# Designing a minibinder for a halobacterial DUF3006 protein

The target, a DUF3006 domain-containing protein from Halobacteria: MPSDGKYTAVVDRFEEDLAVLLLERDGETVDDILLPKPELPESGRHQDAVLYVSVVDGEVRNATYKAEETDQRAERAQSRFDRLSQRPSESETEAGTDSER

The starting minibinder, 68 residues long: NSMEEYIEKFKAALRRIIEFEGSPEELHELFSILGKIFPEQRPEMRRVLKENGGDARAAAEELLKKLQ

This is the structural model for those sequences.
Amino acid sequence: MPSDGKYTAVVDRFEEDLAVLLLERDGETVDDILLPKPELPESGRHQDAVLYVSVVDGEVRNATYKAEETDQRAERAQSRFDRLSQRPSESETEAGTDSER
Amino acid sequence: NSMEEYIEKFKAALRRIIEFEGSPEELHELFSILGKIFPEQRPEMRRVLKENGGDARAAAEELLKKLQ
Repeated sequence: MPSDGKYTAVVDRFEEDLAVLLLERDGETVDDILLPKPELPESGRHQDAVLYVSVVDGEVRNATYKAEETDQRAERAQSRFDRLSQRPSESETEAGTDSER
Repeated sequence: NSMEEYIEKFKAALRRIIEFEGSPEELHELFSILGKIFPEQRPEMRRVLKENGGDARAAAEELLKKLQ
């Protein structure tokens, strides 16, 4: 049961009508919590939605969808995928990166 | 057509995973990140990954085969 407080939450998945939220502090997942899908804001009823939540006595008391953060994380995920997946074969520049090999 | 473009981007990303020469952990991370980029594909991606015993390359190969 997560401690009382405010968290950034990310919708990880849905199990039937329950959303599984990963609770974050300081950029780390520290716990999870279940929330019925209808209790999420309509805009945040999808995987990877980022919300700010308040937890009291193991229950979500308030959830606010963060559209800009959701979009920014998606963009960062794309950028990270591109860099990571091409790292071993990233030699598009002829001379500029010779010392990195 | 934006739907066709979406599917082609997903297929291209799967090919990059299949061709990636790295550790099993790096492959699994790439597969996980791909599920964040294409969240609508994530349920099937997780299912196929589980069916392949956590082998991200094998899962990507199976997913690509289904789309071709």

The site has two parts. A target helix presents A77, F81 and L84, flanked by the charged R80 and D82, to binder helices 1 and 2. A polar patch on the target, including D12, Q47 and D48, faces binder helix 3.

Every structure and every effect on binding here is a computer prediction, not a measurement. Each variant is built on and compared with the parent, the best design so far. Mutations are always in the binder.

## Along the target helix

What does L34W do in helix 2?

Result: It is expected to hurt. In the parent, L34 rests against target F81. The variant has no reliably predicted pose, so its contacts are unknown, but tryptophan's double ring may be too large for the space.

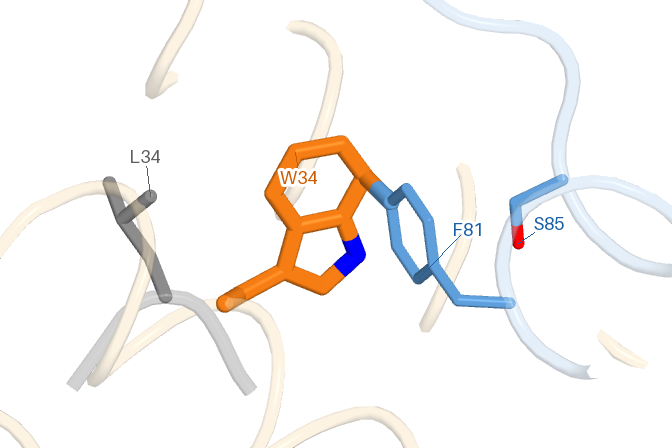
L34W beside target F81 and S85, with the old side chain in gray, the new one in orange and target residues in blue. Each close-up shows one of several predicted models, with close polar atoms joined by dashes; the discussion ignores those that don't recur across predictions.

How does F20I, in the loop after helix 1, compare?

Result: Little change is expected, and the parent stays. F20 lies against target L84 and S85, whereas isoleucine reaches only S85. The ring's contact with L84 appears dispensable.

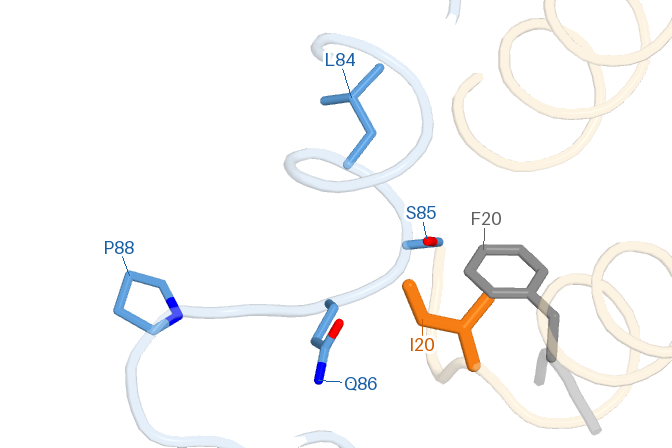
F20I with target L84, S85, Q86 and P88.

What happens with E29I in helix 2?

Result: The swap is expected to be neutral and is not kept. E29 forms a salt bridge with target R80 and leans on L84, while isoleucine only grazes them. A new salt bridge between binder E26 and target R87 may offset the loss.

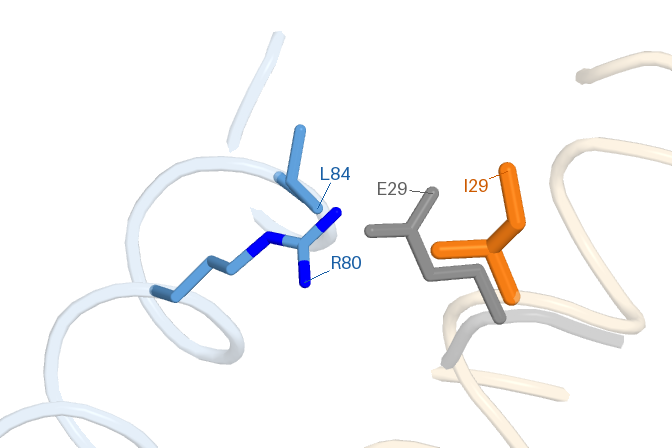
E29I with target R80 and L84.

## The polar patch and the F81 face

What is the effect of R42H+R46H in helix 3?

Result: The pair is expected to hurt. R42 hydrogen-bonds to the backbone of target D12 and forms a salt bridge with D48, while binder R46 pairs with the D12 side chain. The variant cannot be placed with confidence. Histidine, shorter and mostly uncharged, probably suits these acids poorly, though this variant cannot separate the two mutations.

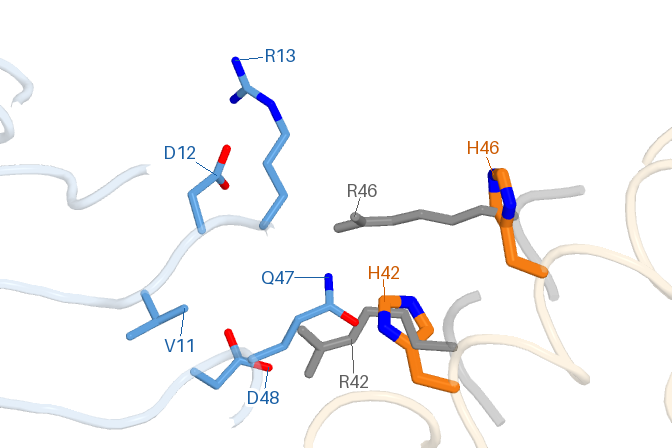
R42H+R46H with target D12, R13, Q47 and D48.

How does I37Y fare in helix 2?

Result: Tyrosine is expected to hurt. I37 nestles among target A77, Q78 and F81, and after the change the pose is uncertain. A long aromatic side chain with a polar tip may not fit so close to the target helix.

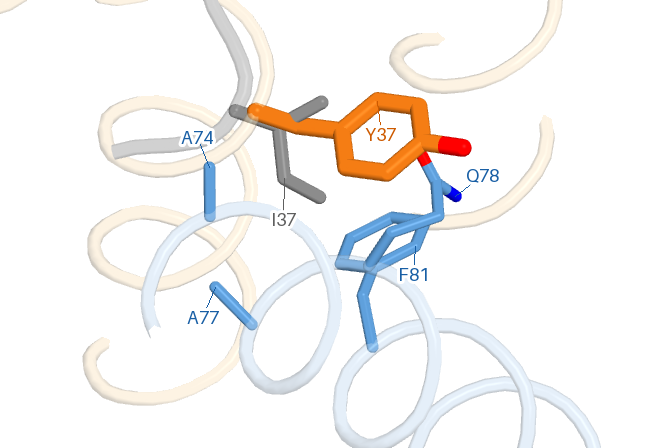
I37Y overlaid on the parent's pose, with target A77, Q78 and F81.

Back in the loop, what does F20V do?

Result: No real difference is expected, so F20 remains. The pose is too uncertain to say whether valine keeps the contacts with target L84 and S85. Together with F20I, this suggests that the position does not need an aromatic ring.

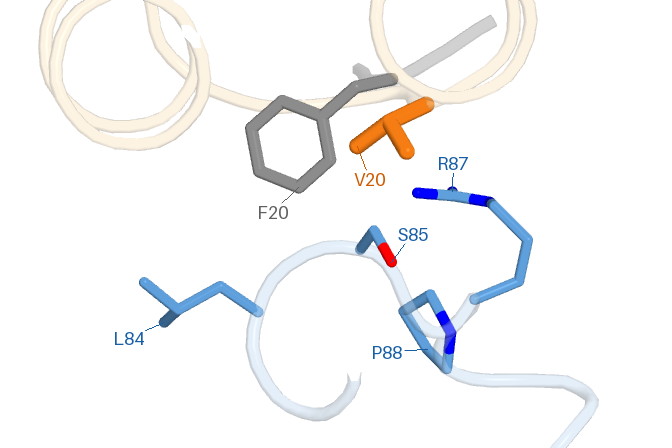
F20V with target L84, S85, R87 and P88.

What follows from R16V+L30G, in helices 1 and 2?

Result: Together they are expected to hurt. R16 lies along target F81 and S85, with a salt bridge to D82 and a hydrogen bond to S85. Binder L30 sits against target F81, L84 and S85. No dependable pose emerges for the variant. Valine lacks arginine's polar groups, and glycine removes a nonpolar side chain and tends to loosen helices, so either could be responsible.

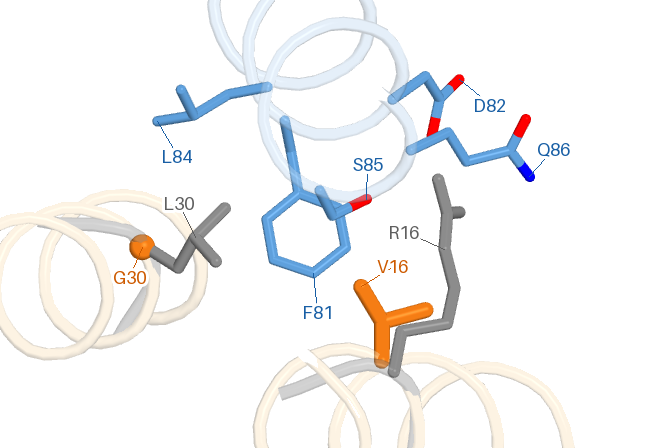
R16V+L30G overlaid on the parent's pose, with target F81, D82, L84 and S85.

What does R42M do on its own?

Result: This mutation is expected to hurt, and it leaves the pose unresolved. Methionine is long and flexible, but it cannot reproduce arginine's salt bridge to target D48 or its hydrogen bond to the D12 backbone. Length alone seems insufficient here.

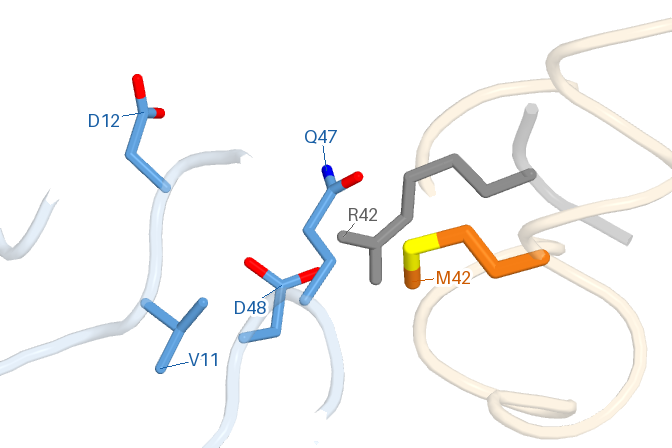
R42M with target V11, D12, Q47 and D48.

How does R16N+P39K compare with the parent?

Result: The combination is expected to hurt. In the parent, R16 engages target F81, D82 and S85, and the backbone of binder P39 hydrogen-bonds to target Q47. The new contacts cannot be read reliably. Asparagine cannot form the D82 salt bridge, and losing proline may reshape the start of helix 3, but neither effect is isolated.

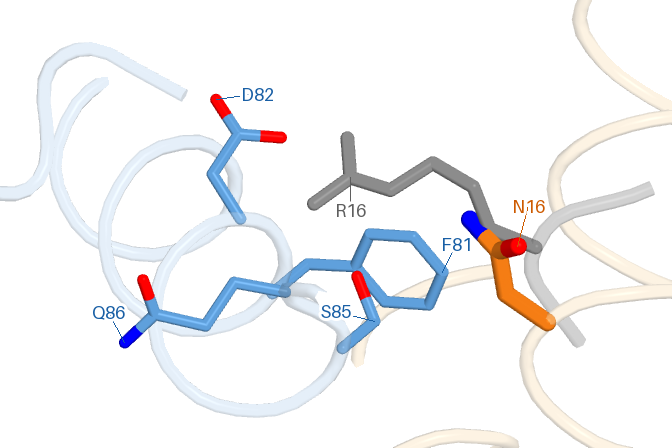
R16N with target F81, D82, S85 and Q86.

## The loop and the contact helices

What about E21R in the loop?

Result: It is expected to help, and this variant becomes the parent. E21 only brushes target P88, and arginine finds no lasting partner, so direct contacts do not explain the gain. One possibility is that a more positive binder suits this acidic target.

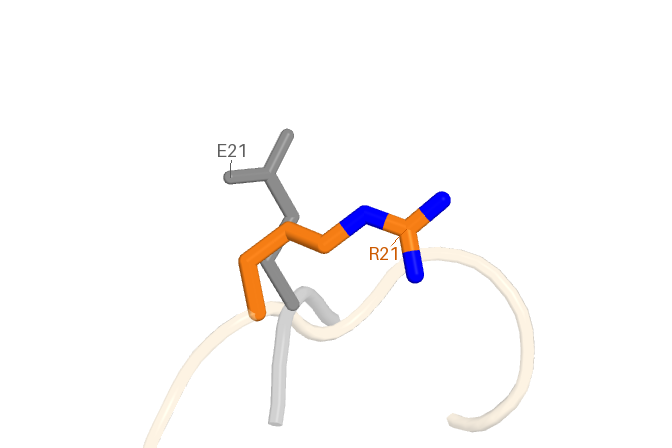
E21R, with no target residue near enough to draw.

What does I37L do in helix 2?

Result: Leucine is expected to do about as well, and I37 is retained. In the current parent, I37 touches target Q78 and F81, and leucine also reaches A77. Read alongside I37Y, this points to a preference for a medium-sized aliphatic side chain.

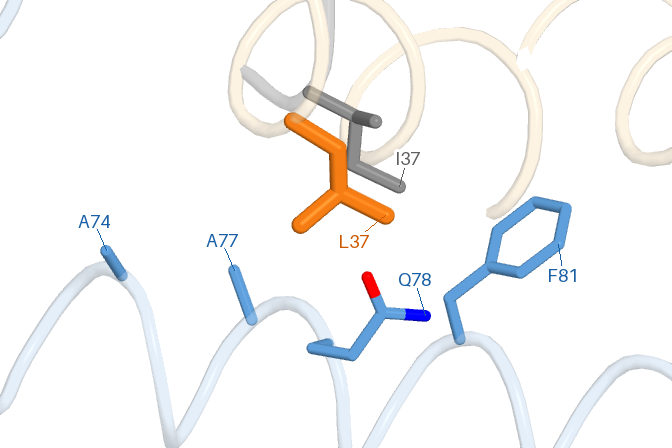
I37L with target A77, Q78 and F81.

How does R46H fare alone?

Result: Histidine is expected to hurt here even with R42 intact. R46 forms a salt bridge with target D12, despite lying near the positive target R13. The variant has no trustworthy pose, but losing that bridge probably costs more than easing the repulsion gains.

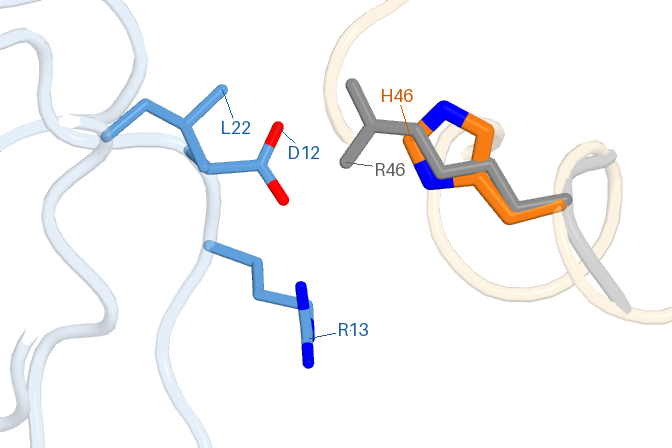
R46H overlaid on the parent's pose, with target D12, R13 and L22.

What is the effect of I33L+K65R, in helices 2 and 4?

Result: The pair is expected to help, and both mutations join E21R in the parent. L33 meets target A77, R80 and F81, just as isoleucine does, and neither residue at binder position 65 holds a target contact. Leucine may fit better or steady the helix, but the contacts show no cause, and neither mutation can be credited alone.

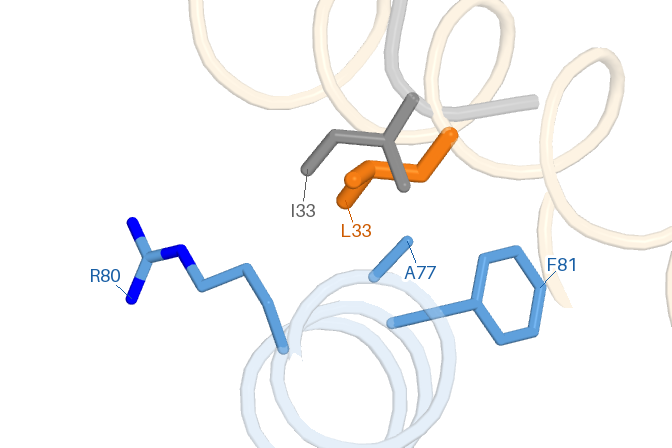
I33L with target A77, R80 and F81.

## The rim of the interface and beyond

What does N1S do at the binder's N-terminus?

Result: It is expected to make little difference and is not carried forward. Neither asparagine nor serine has a persistent contact with the target.

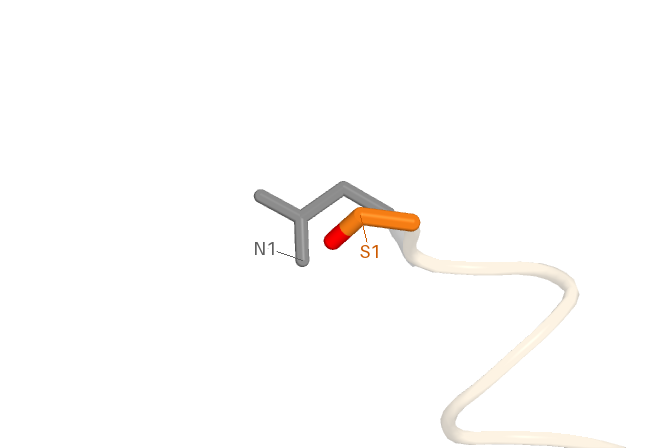
N1S, with no target residue near enough to draw.

What happens with P43Q in helix 3?

Result: Glutamine is expected to help and enters the parent. P43 has no stable target contact, and Q43 only skims target R13. Because proline lacks the backbone NH that a helix uses for hydrogen bonding, replacing it may steady the segment carrying binder R42 and R46.

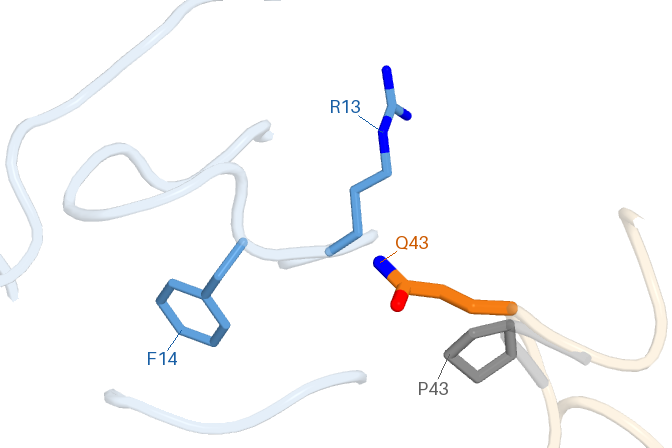
P43Q with target R13 and F14.

How does K36Y fare in helix 2?

Result: The change is expected to hurt, so K36 stays. Lysine lies against target A77, whereas tyrosine rests on target D48. An aromatic ring may be a poor neighbor for that acid, or may disturb its pairing with binder R42.

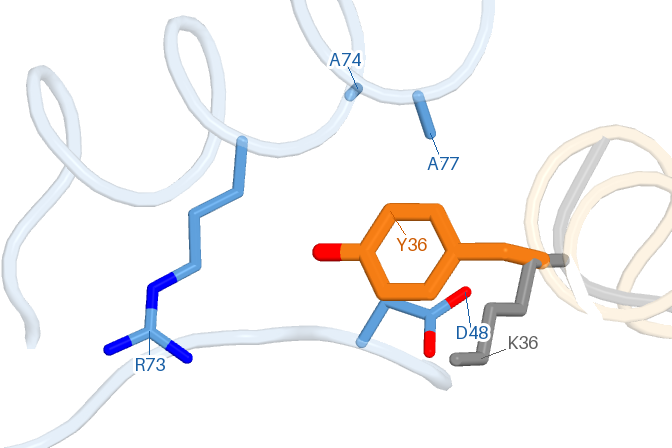
K36Y with target D48, R73, A74 and A77.

What does E40K do in helix 3?

Result: This charge reversal is expected to help and is kept. E40 has no consistent target partner, and lysine makes only glancing contact with target Q47. As with E21R, longer-range attraction to the acidic target is a possible reason.

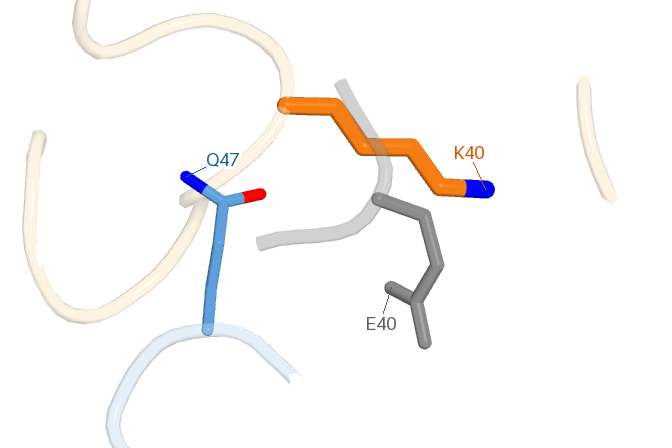
E40K with target Q47.

## The whole interface

The best design is E21R+I33L+E40K+P43Q+K65R. It is predicted to be far better than the start, and its interface is modelled with confidence.

Its sequence: NSMEEYIEKFKAALRRIIEFRGSPEELHELFSLLGKIFPKQRQEMRRVLKENGGDARAAAEELLRKLQ

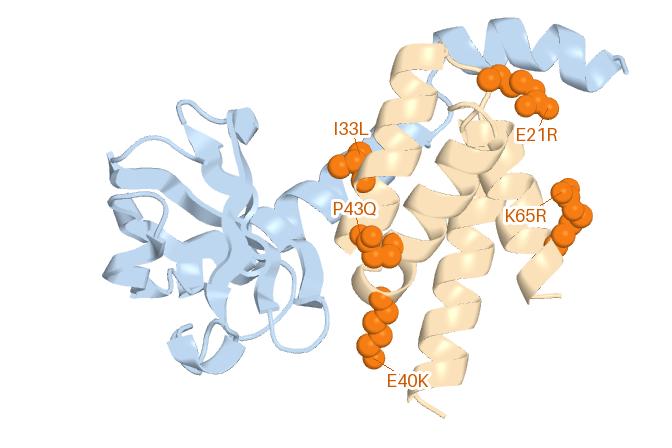
The final complex, with the target in pale blue, the binder in pale orange and side chains that differ from the start as orange spheres.

Against the target helix, the predictions favor a compact nonpolar surface. Binder A13, I17, L30, L33, L34 and I37 surround target F81. Leucine suits position 34, and either isoleucine or leucine suits 37. Large aromatics are best avoided at 34, 36 and 37, while positions 20 and 29 tolerate the aliphatic replacements tried.

At the polar patch, the predictions favor arginine at binder positions 42 and 46, reaching target D12 and D48. Methionine at 42 and histidine at 46 are each expected to hurt. Binder R16, which pairs with target D82, is also worth keeping, as are L30 and P39, though these three are changed only in double mutants.

Around the edges, the predictions favor positive side chains over glutamate at binder positions 21 and 40, and glutamine over proline at 43, where it rests against target R13 in the final design. Above all, they favor designs that avoid crowding target F81 and keep the salt bridges to D12 and D48.